Point mutations in an 87-residue minibinder against a PTS sugar transporter subunit IIA

The target is the PTS sugar transporter subunit IIA from Sporolactobacillus, possibly one domain of it.

Target sequence: MVTLVVATHGNLSEALIHTGKMIFGNMEHVEQVTFNPGEGLENLLAKYTALSSRFDDDGALFLVDLFGGSPYNAASRFVARQPNMDVVTGVNLPMFIEVLGKRLSGGTVEDLVKTAKSSGTEGIKSFRDIFSKQKIANSAKEDEGDALG

Starting minibinder: MSAEETDARLEKAVKQLVKIVEKNDNEEGDRILERTRRGIEEKVEEAFGSGEISEERYRKYMQDLAYARKKLEERRNRRFFRRLFGR

Computed backbone of the complex, before any changes:
């Protein structure tokens, strides 16, 4: 089972993991890392290194918040020589939950990265966009129906 | 990966799914758990089709997955009735 490392600024990682437990219960191979004020790259590298003894042989996926932030920079450096590991940015609840499910069903690191990218973006909706598209579709159906009949 | 490793992974996945379904009743999560159940089922079918697991192991996994499906369906039906009848 691929190990997940949720590494974020502040308590976001804690909140995501707590919410994941509401659905999946106690979760093996899910690690939390908090990046606190006053910490730097070396603090994060030390935390990742300390956790790595618990990583599963299936590899690891880092789920981080900001692209180019310290959690990302440390994670990208950590995984650079680890072909069975990767980093995905922009972690949100749709991403995390779907990755948990895919991991349980036997997803590889590559499968989880694909799931993370698709679910993390597809889970973001605008009510206004959906509503406007529905009105246009309904108008087109009414015009087409009138023409036929 | 060897047939023994494949079977061990399927056993762990099926056991974990059943445990989660039995212990956690969360409406928002049940849709994801059903999708997870189908993903595990697909892996079981692939492993049986390739000869990595025996018919006996296949039947055991499919029985456990059917149990999980039934539990998820029962919860969905209870929630549907509660919405219709105000509970």
């Amino acid at each position: 089972m691929v190990t997940l490392v949720v590494a974020t600024h502040g308590n976001l990682s804690e909140a995501l993991i707590h919410t994941g437990k509401m659905i999946f219960g106690n979760m093996e191979h899910v690690e939390q890392v908090t990046f606190n004020p006053g910490e730097g790259l070396e603090n994060l590298l030390a935390k990742y290194t300390a956790l790595s003894s618990r990583f599963d042989d299936d590899g690891a996926l880092f789920l981080v918040d900001l692209f180019g932030g310290s959690p990302y920079n440390a994670a990208s450096r950590f995984v650079a020589r680890q072909p069975n590991m990767d980093v995905v940015t922009g972690v949100n609840l749709p991403m995390f939950i779907e990755v948990l499910g895919k991991r349980l069903s036997g997803g590889t690191v590559e499968d989880l990265v694909k799931t993370a990218k698709s679910s993390g973006t597809e889970g973001i909706k605008s009510f206004r966009d959906i509503f406007s598209k529905q009105k246009i579709a309904n108008s087109a159906k009414e015009d087409e129906g009138d023409a036929l009949g | 990966m060897s047939a023994e490793e494949t079977d061990a992974r399927l056993e762990k996945a099926v056991k974990q799914l059943v445990k989660i379904v039995e212990k956690n009743d969360n409406e928002e999560g049940d849709r994801i758990l059903e999708r997870t159940r189908r993903g595990i089922e697909e892996k079981v079918e692939e492993a049986f089709g390739s000869g990595e697991i025996s018919e006996e192991r296949y039947r055991k996994y499919m029985q456990d997955l059917a149990y999980a499906r039934k539990k998820l369906e029962e919860r969905r039906n209870r929630r549907f009735f509660r919405r219709l009848f105000g509970r």

Everything said here about structure or binding is a structure prediction model's estimate, presumably a reasonable one, and none of it has been measured.

1. The first variant carried Lys19→Glu, in helix 1 of the binder, and computed binding went up relative to the starting design. The contacts don't explain why. Lys19 had no steady contact with the target, and neither did Glu19. The only change listed was a small loss elsewhere, as binder Leu33 stopped touching target Ile23. The swap reversed a charge, so a longer-range charge effect is possible, but nothing in the model shows one. Lys19→Glu was kept, and this variant became the template.

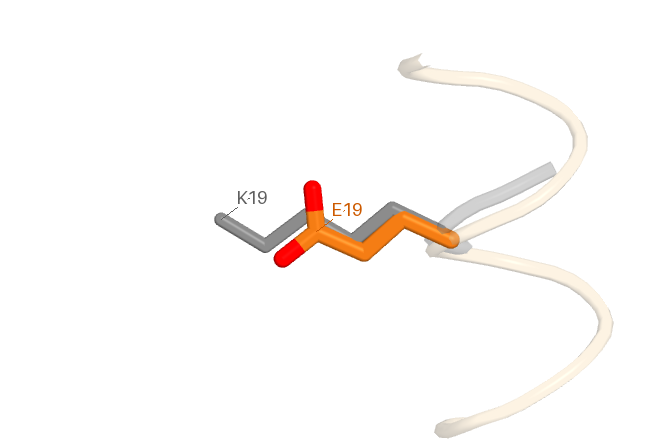
Close-up of Lys19→Glu, with no target residue close enough to be drawn. Here and below, any dashes link polar atoms that lie close in one sampled model; a bond that most other predictions lack is treated as absent in the text.

2. Next came Lys43→Ile, in helix 2 of the binder, and the modelled interface deteriorated badly. Lys43 had only grazed target Ser105, whereas Ile43 sat firmly against it, so the position itself gained contact. Elsewhere, the side chain of binder Asn26 lost its hydrogen bond to the backbone of target Met22. The likeliest reason is the loss of lysine's positive charge, with a greasy side chain left against a polar serine. The template stayed as it was.

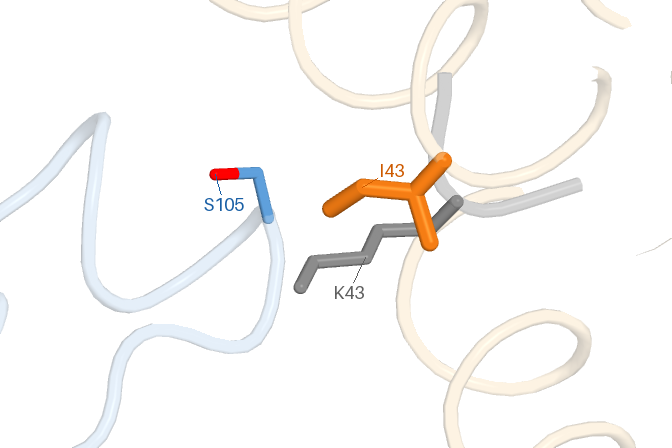
Close-up of Lys43→Ile, with target Ser105 drawn.

3. This variant tested Ala13→Lys in helix 1, and predicted affinity fell, though not drastically. Ala13 was a small side chain lightly touching target Leu104. Lys13 reached Ser105 and packed there instead. More contact did not mean a better score from the model, perhaps because a long charged chain suits the neighbourhood of a nonpolar leucine less well than a small nonpolar one. The mutation was dropped.

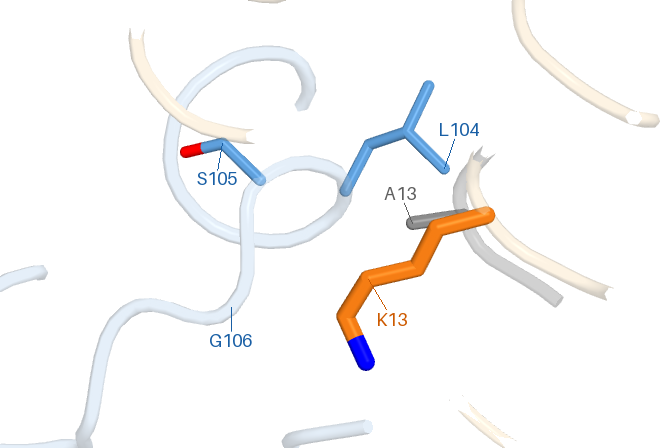
Close-up of Ala13→Lys, with target Leu104, Ser105 and Gly106 drawn.

4. Ile32→Val, in helix 2, was predicted to be helpful. Both side chains packed on the same three target residues, Phe24, Ile97 and Glu98, so the contact list doesn't account for the gain. Valine keeps the nonpolar, branched character of isoleucine but is one carbon smaller, and it may simply fit a little better. Val32 was carried forward in the new template, alongside Glu19.

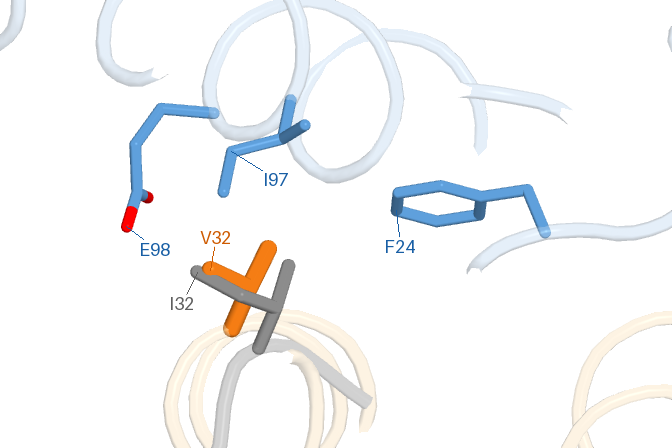
Close-up of Ile32→Val, with target Phe24, Ile97 and Glu98 drawn.

5. Two mutations arrived together here, Ile20→Gln in helix 1 and Gly29→Lys in helix 2, and computed binding went down a long way. Ile20 had packed on target Phe24; Gln20 packed on Leu104 instead. Lys29 looked productive on paper, packing on Ile23 and Phe24 and hydrogen-bonding through its side chain to the backbone of Phe24, where Gly29 had only brushed Ile23. Meanwhile, binder Lys12 lost its salt bridge with target Glu28. Giving up a nonpolar partner for the Phe24 ring may have hurt, but the pair can't be separated. The template was unchanged.

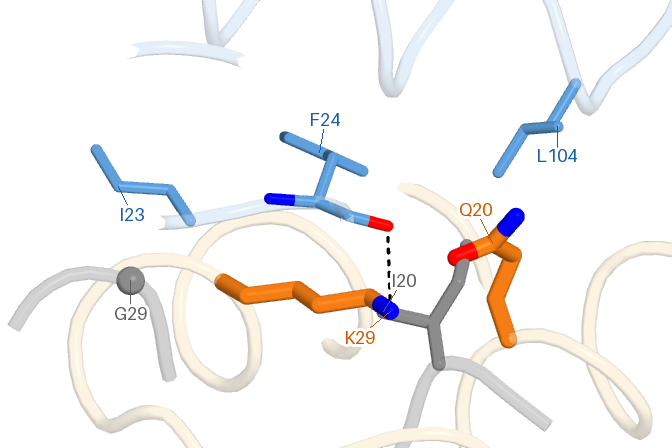
Close-up of Ile20→Gln and Gly29→Lys, with target Ile23, Phe24 and Leu104 drawn.

6. Thr36→His and Lys43→Gln, both in helix 2, were tried as a pair, and the combination was predicted to be very harmful. Thr36 had packed on target Gly101 and Leu104. His36 kept Gly101, added Lys102 and a hydrogen bond to Glu98, and lost Leu104. Gln43 grazed Ser105 just as lysine had. Further away, binder Arg9 gave up its salt bridge with target Asp58 for a hydrogen bond to the backbone of Ser105, and Ile20 gained contact with Leu104. Losing a charge pair is a plausible cost, but this variant doesn't show which mutation was to blame. Neither was kept.

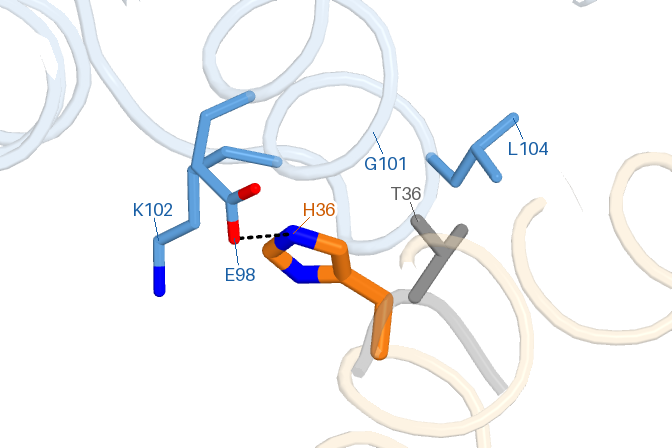
Close-up of Thr36→His, with target Glu98, Gly101, Lys102 and Leu104 drawn.

7. With Ile20→Phe, in helix 1, the modelled interface deteriorated severely. Ile20 had rested against target Phe24, and the model could not place Phe20 with any confidence, so there are no new contacts to read. Phenylalanine is nonpolar too, which suggests that greasiness alone is not enough here. The larger, flat ring may be too bulky for the space that isoleucine filled. Ile20 remained in the template.

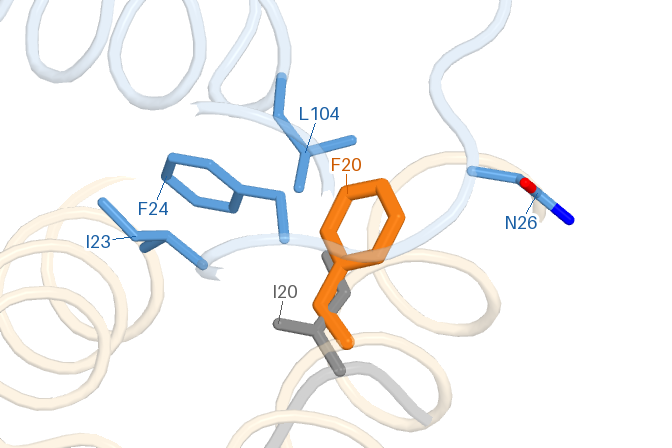
Close-up of Ile20→Phe, with target Ile23, Phe24, Asn26 and Leu104 drawn.

8. The next variant combined Gln16→Glu in helix 1 with Ile40→Ala in helix 2, and predicted affinity dropped steeply. In the template, Gln16 packed on target Leu104 and Ile40 on target Ser105. Neither replacement was placed reliably. One mutation added a negative charge beside a nonpolar leucine, with target Glu28 also nearby, and the other cut a sizeable nonpolar side chain down to a methyl group. Either could plausibly do harm, and the result doesn't say which did. Both were discarded.

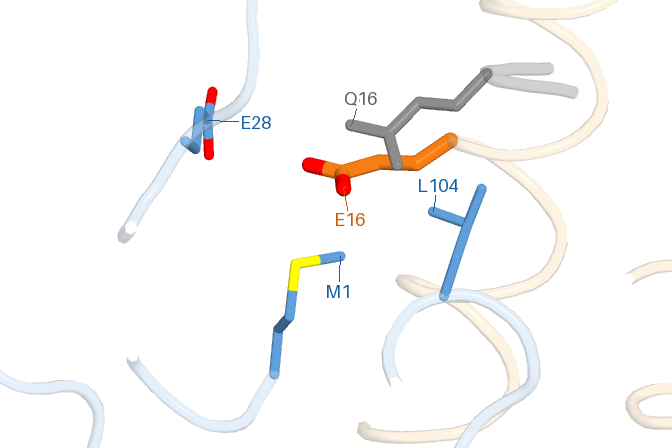
Close-up of Gln16→Glu, with target Met1, Glu28 and Leu104 drawn.

9. Lys43→Gln, in helix 2, was now tested by itself, and computed binding went down by a large margin. The visible contact hardly differed, since lysine and glutamine both just grazed target Ser105. What changed was the charge: glutamine is polar but neutral. That fits the poor result for Ile43, which also lacked the positive charge. It also means that Lys43→Gln alone could account for much of the damage in the earlier pairing with Thr36→His, so His36 remains unjudged. Lys43 stayed.

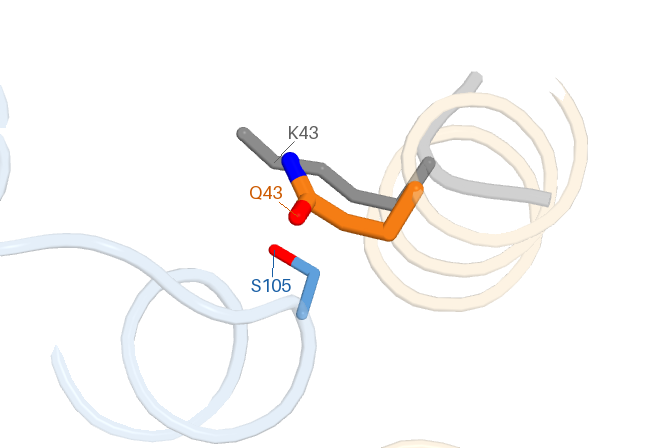
Close-up of Lys43→Gln, with target Ser105 drawn.

10. Lys12→Arg in helix 1 and Lys43→Pro in helix 2 were made together, and the pair was predicted to be strongly harmful. Lys12 had formed a salt bridge with target Glu28, and Lys43 had lightly touched Ser105. The model placed neither new side chain with confidence. Arginine keeps the positive charge, while proline removes one and usually disrupts a helix, so proline is the more obvious suspect. That is only an inference, because Arg12 was never tried alone. The template was not altered.

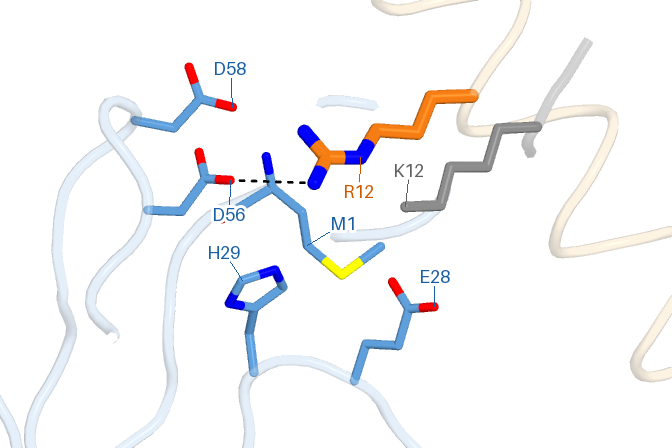
Close-up of Lys12→Arg, with target Met1, Glu28, His29, Asp56 and Asp58 drawn.

11. Thr36→Leu, a single mutation in helix 2, made the modelled interface far worse. Thr36 had packed on target Gly101 and Leu104, and Leu36 had no dependable placement. Leucine might seem a natural partner for Leu104, but it is bulkier than threonine and lacks the hydroxyl group. Either difference could matter beside a residue as small as Gly101. Thr36 was retained.

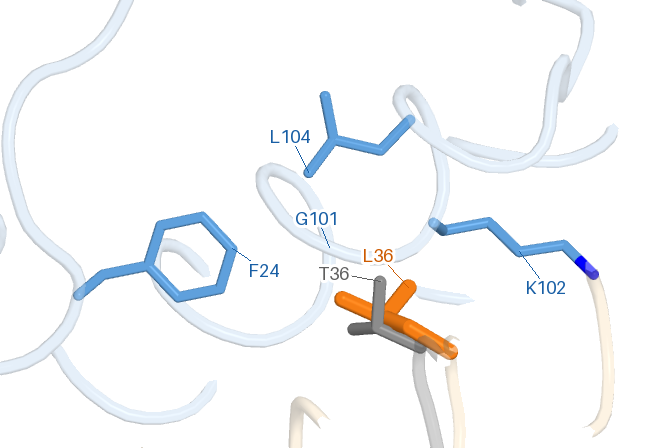
Close-up of Thr36→Leu, with target Phe24, Gly101, Lys102 and Leu104 drawn.

12. Asn24→Thr, in the loop between the helices, and Glu28→Phe, in helix 2, were introduced together, and predicted affinity rose. Thr24 still made only light contact, now with target Met22, Ile23 and Phe24. The larger change was at position 28: Glu28 had no steady target contact, whereas Phe28 packed on Pro94 and Ile97. Binder Gln16 also gained a hydrogen bond to target Glu28, Ile20 touched target Asn26, and the side chain of binder Asn26 bonded to the backbone of target Ile23. An aromatic ring suits a nonpolar patch, but the gain belongs to the pair. Both mutations entered the template.

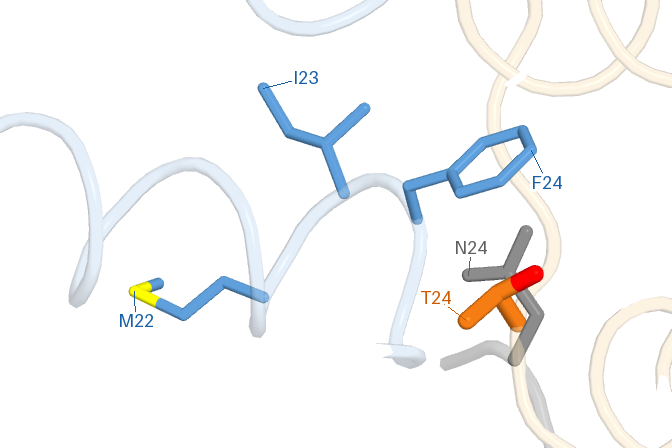
Close-up of Asn24→Thr, with target Met22, Ile23 and Phe24 drawn.

13. Gly29→Ala, near the start of helix 2, was predicted to be harmful. Glycine and alanine both made the same light contact with target Ile23, so the differences lay elsewhere. Thr24 gained a side-chain hydrogen bond to the backbone of Ile23. Against that, three contacts disappeared: Gln16 with target Glu28, Ile20 with target Asn26, and binder Asn26 with the backbone of Ile23. Even one extra methyl group may be unwelcome at this spot. Gly29 was kept.

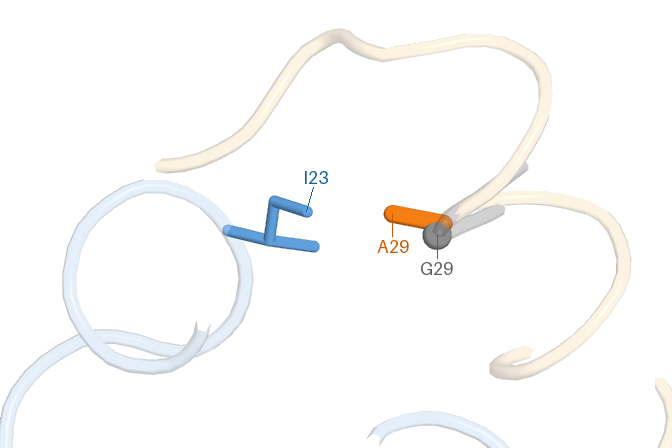
Close-up of Gly29→Ala, with target Ile23 drawn.

14. Leu33→Lys, in helix 2, improved the modelled interface. Both side chains packed on target Phe24, so the main contact survived a change from nonpolar to charged. Around it, Ile20 touched Gly25 rather than Asn26 of the target, and Thr24 gained a side-chain hydrogen bond to the backbone of Phe24, while binder Asn26 lost its bond to the backbone of Ile23. Lysine's carbon chain can sit against an aromatic ring while its charge remains soluble in water, which may be why it was tolerated and even favored. Lys33 joined the template.

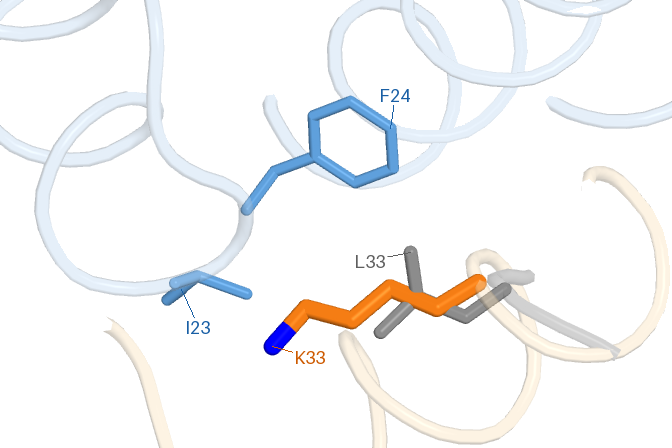
Close-up of Leu33→Lys, with target Ile23 and Phe24 drawn.

15. Lys33→Ile put a nonpolar side chain back at the same position, and computed binding went down. Ile33 packed on both Ile23 and Phe24 of the target, and Phe28 picked up Thr19, Met22 and Ile23. However, Ile20 lost Gly25, and Thr24 lost both its packing on Phe24 and its hydrogen bond to that residue's backbone. More nonpolar contact did not make up for the change, in line with lysine having been preferred to leucine here. The template kept Lys33.

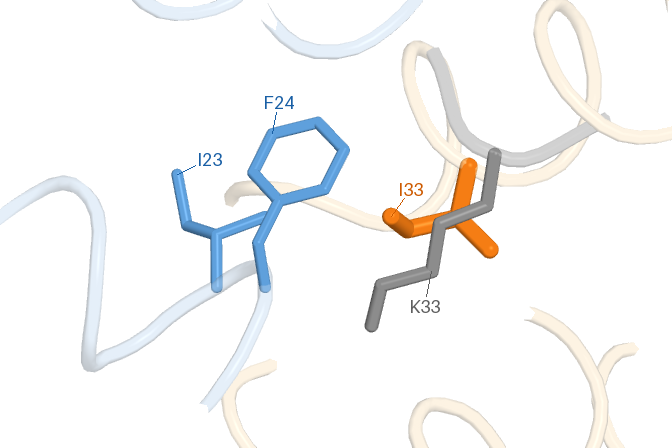
Close-up of Lys33→Ile, with target Ile23 and Phe24 drawn.

16. Ile20→Leu in helix 1 and Thr36→Asn in helix 2 were combined, and predicted affinity fell. Leu20 kept Phe24 and Gly25 and added Met27 and Leu104. Asn36 kept its hydrogen bond to the backbone of Gly101 and gained one to Ser105, but no longer packed on Leu104. Thr24 lost its bond to the backbone of Phe24, although Lys33 gained one there. Asparagine is more polar than threonine and has no methyl group to offer Leu104, which may have contributed, but the two mutations can't be told apart. Neither was adopted.

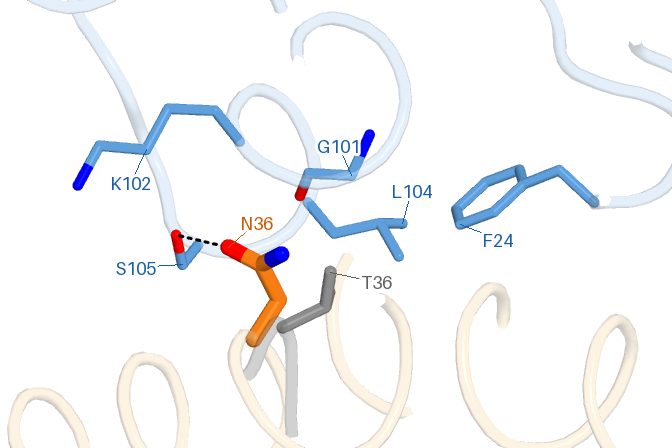
Close-up of Thr36→Asn, with target Phe24, Gly101, Lys102, Leu104 and Ser105 drawn.

The best design overall was therefore the template from the Leu33→Lys variant. It carries Lys19→Glu, Asn24→Thr, Glu28→Phe, Ile32→Val and Leu33→Lys, and its computed binding is far better than that of the starting design.

Final minibinder: MSAEETDARLEKAVKQLVEIVEKTDNEFGDRVKERTRRGIEEKVEEAFGSGEISEERYRKYMQDLAYARKKLEERRNRRFFRRLFGR

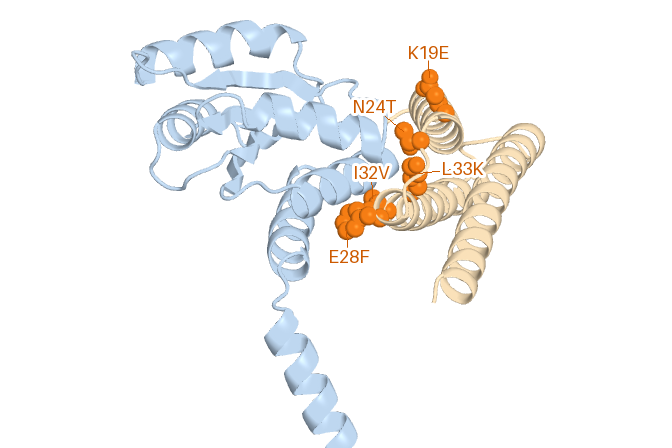
The whole final complex, with the target in pale blue, the binder in pale orange, and the side chains that differ from the start as orange spheres.

What does this target want from a binder? The predictions favor a nonpolar centre with charges around it. Around target Phe24, they favor isoleucine at binder position 20, where phenylalanine fared much worse; glutamine and leucine also lost, but only in pairs. Valine is preferred to isoleucine at 32, and lysine to leucine or isoleucine at 33. Phenylalanine at 28 suits Pro94 and Ile97, though it was tested only together with Thr24.

Near Gly101 and Leu104, threonine at 36 is the safest choice: leucine failed alone, and histidine and asparagine failed in company. Position 43 should stay lysine, since every replacement did badly, two of them as single mutations. Glycine at 29 and alanine at 13 are best left small.

In the final model, Arg9, Lys12 and Arg35 pair with target Asp58, Glu28 and Glu98, so keeping those positive charges is sensible, though no variant tested their removal. The main thing to avoid is judging a mutation by contact alone, since several variants that gained contacts were still predicted to bind less well.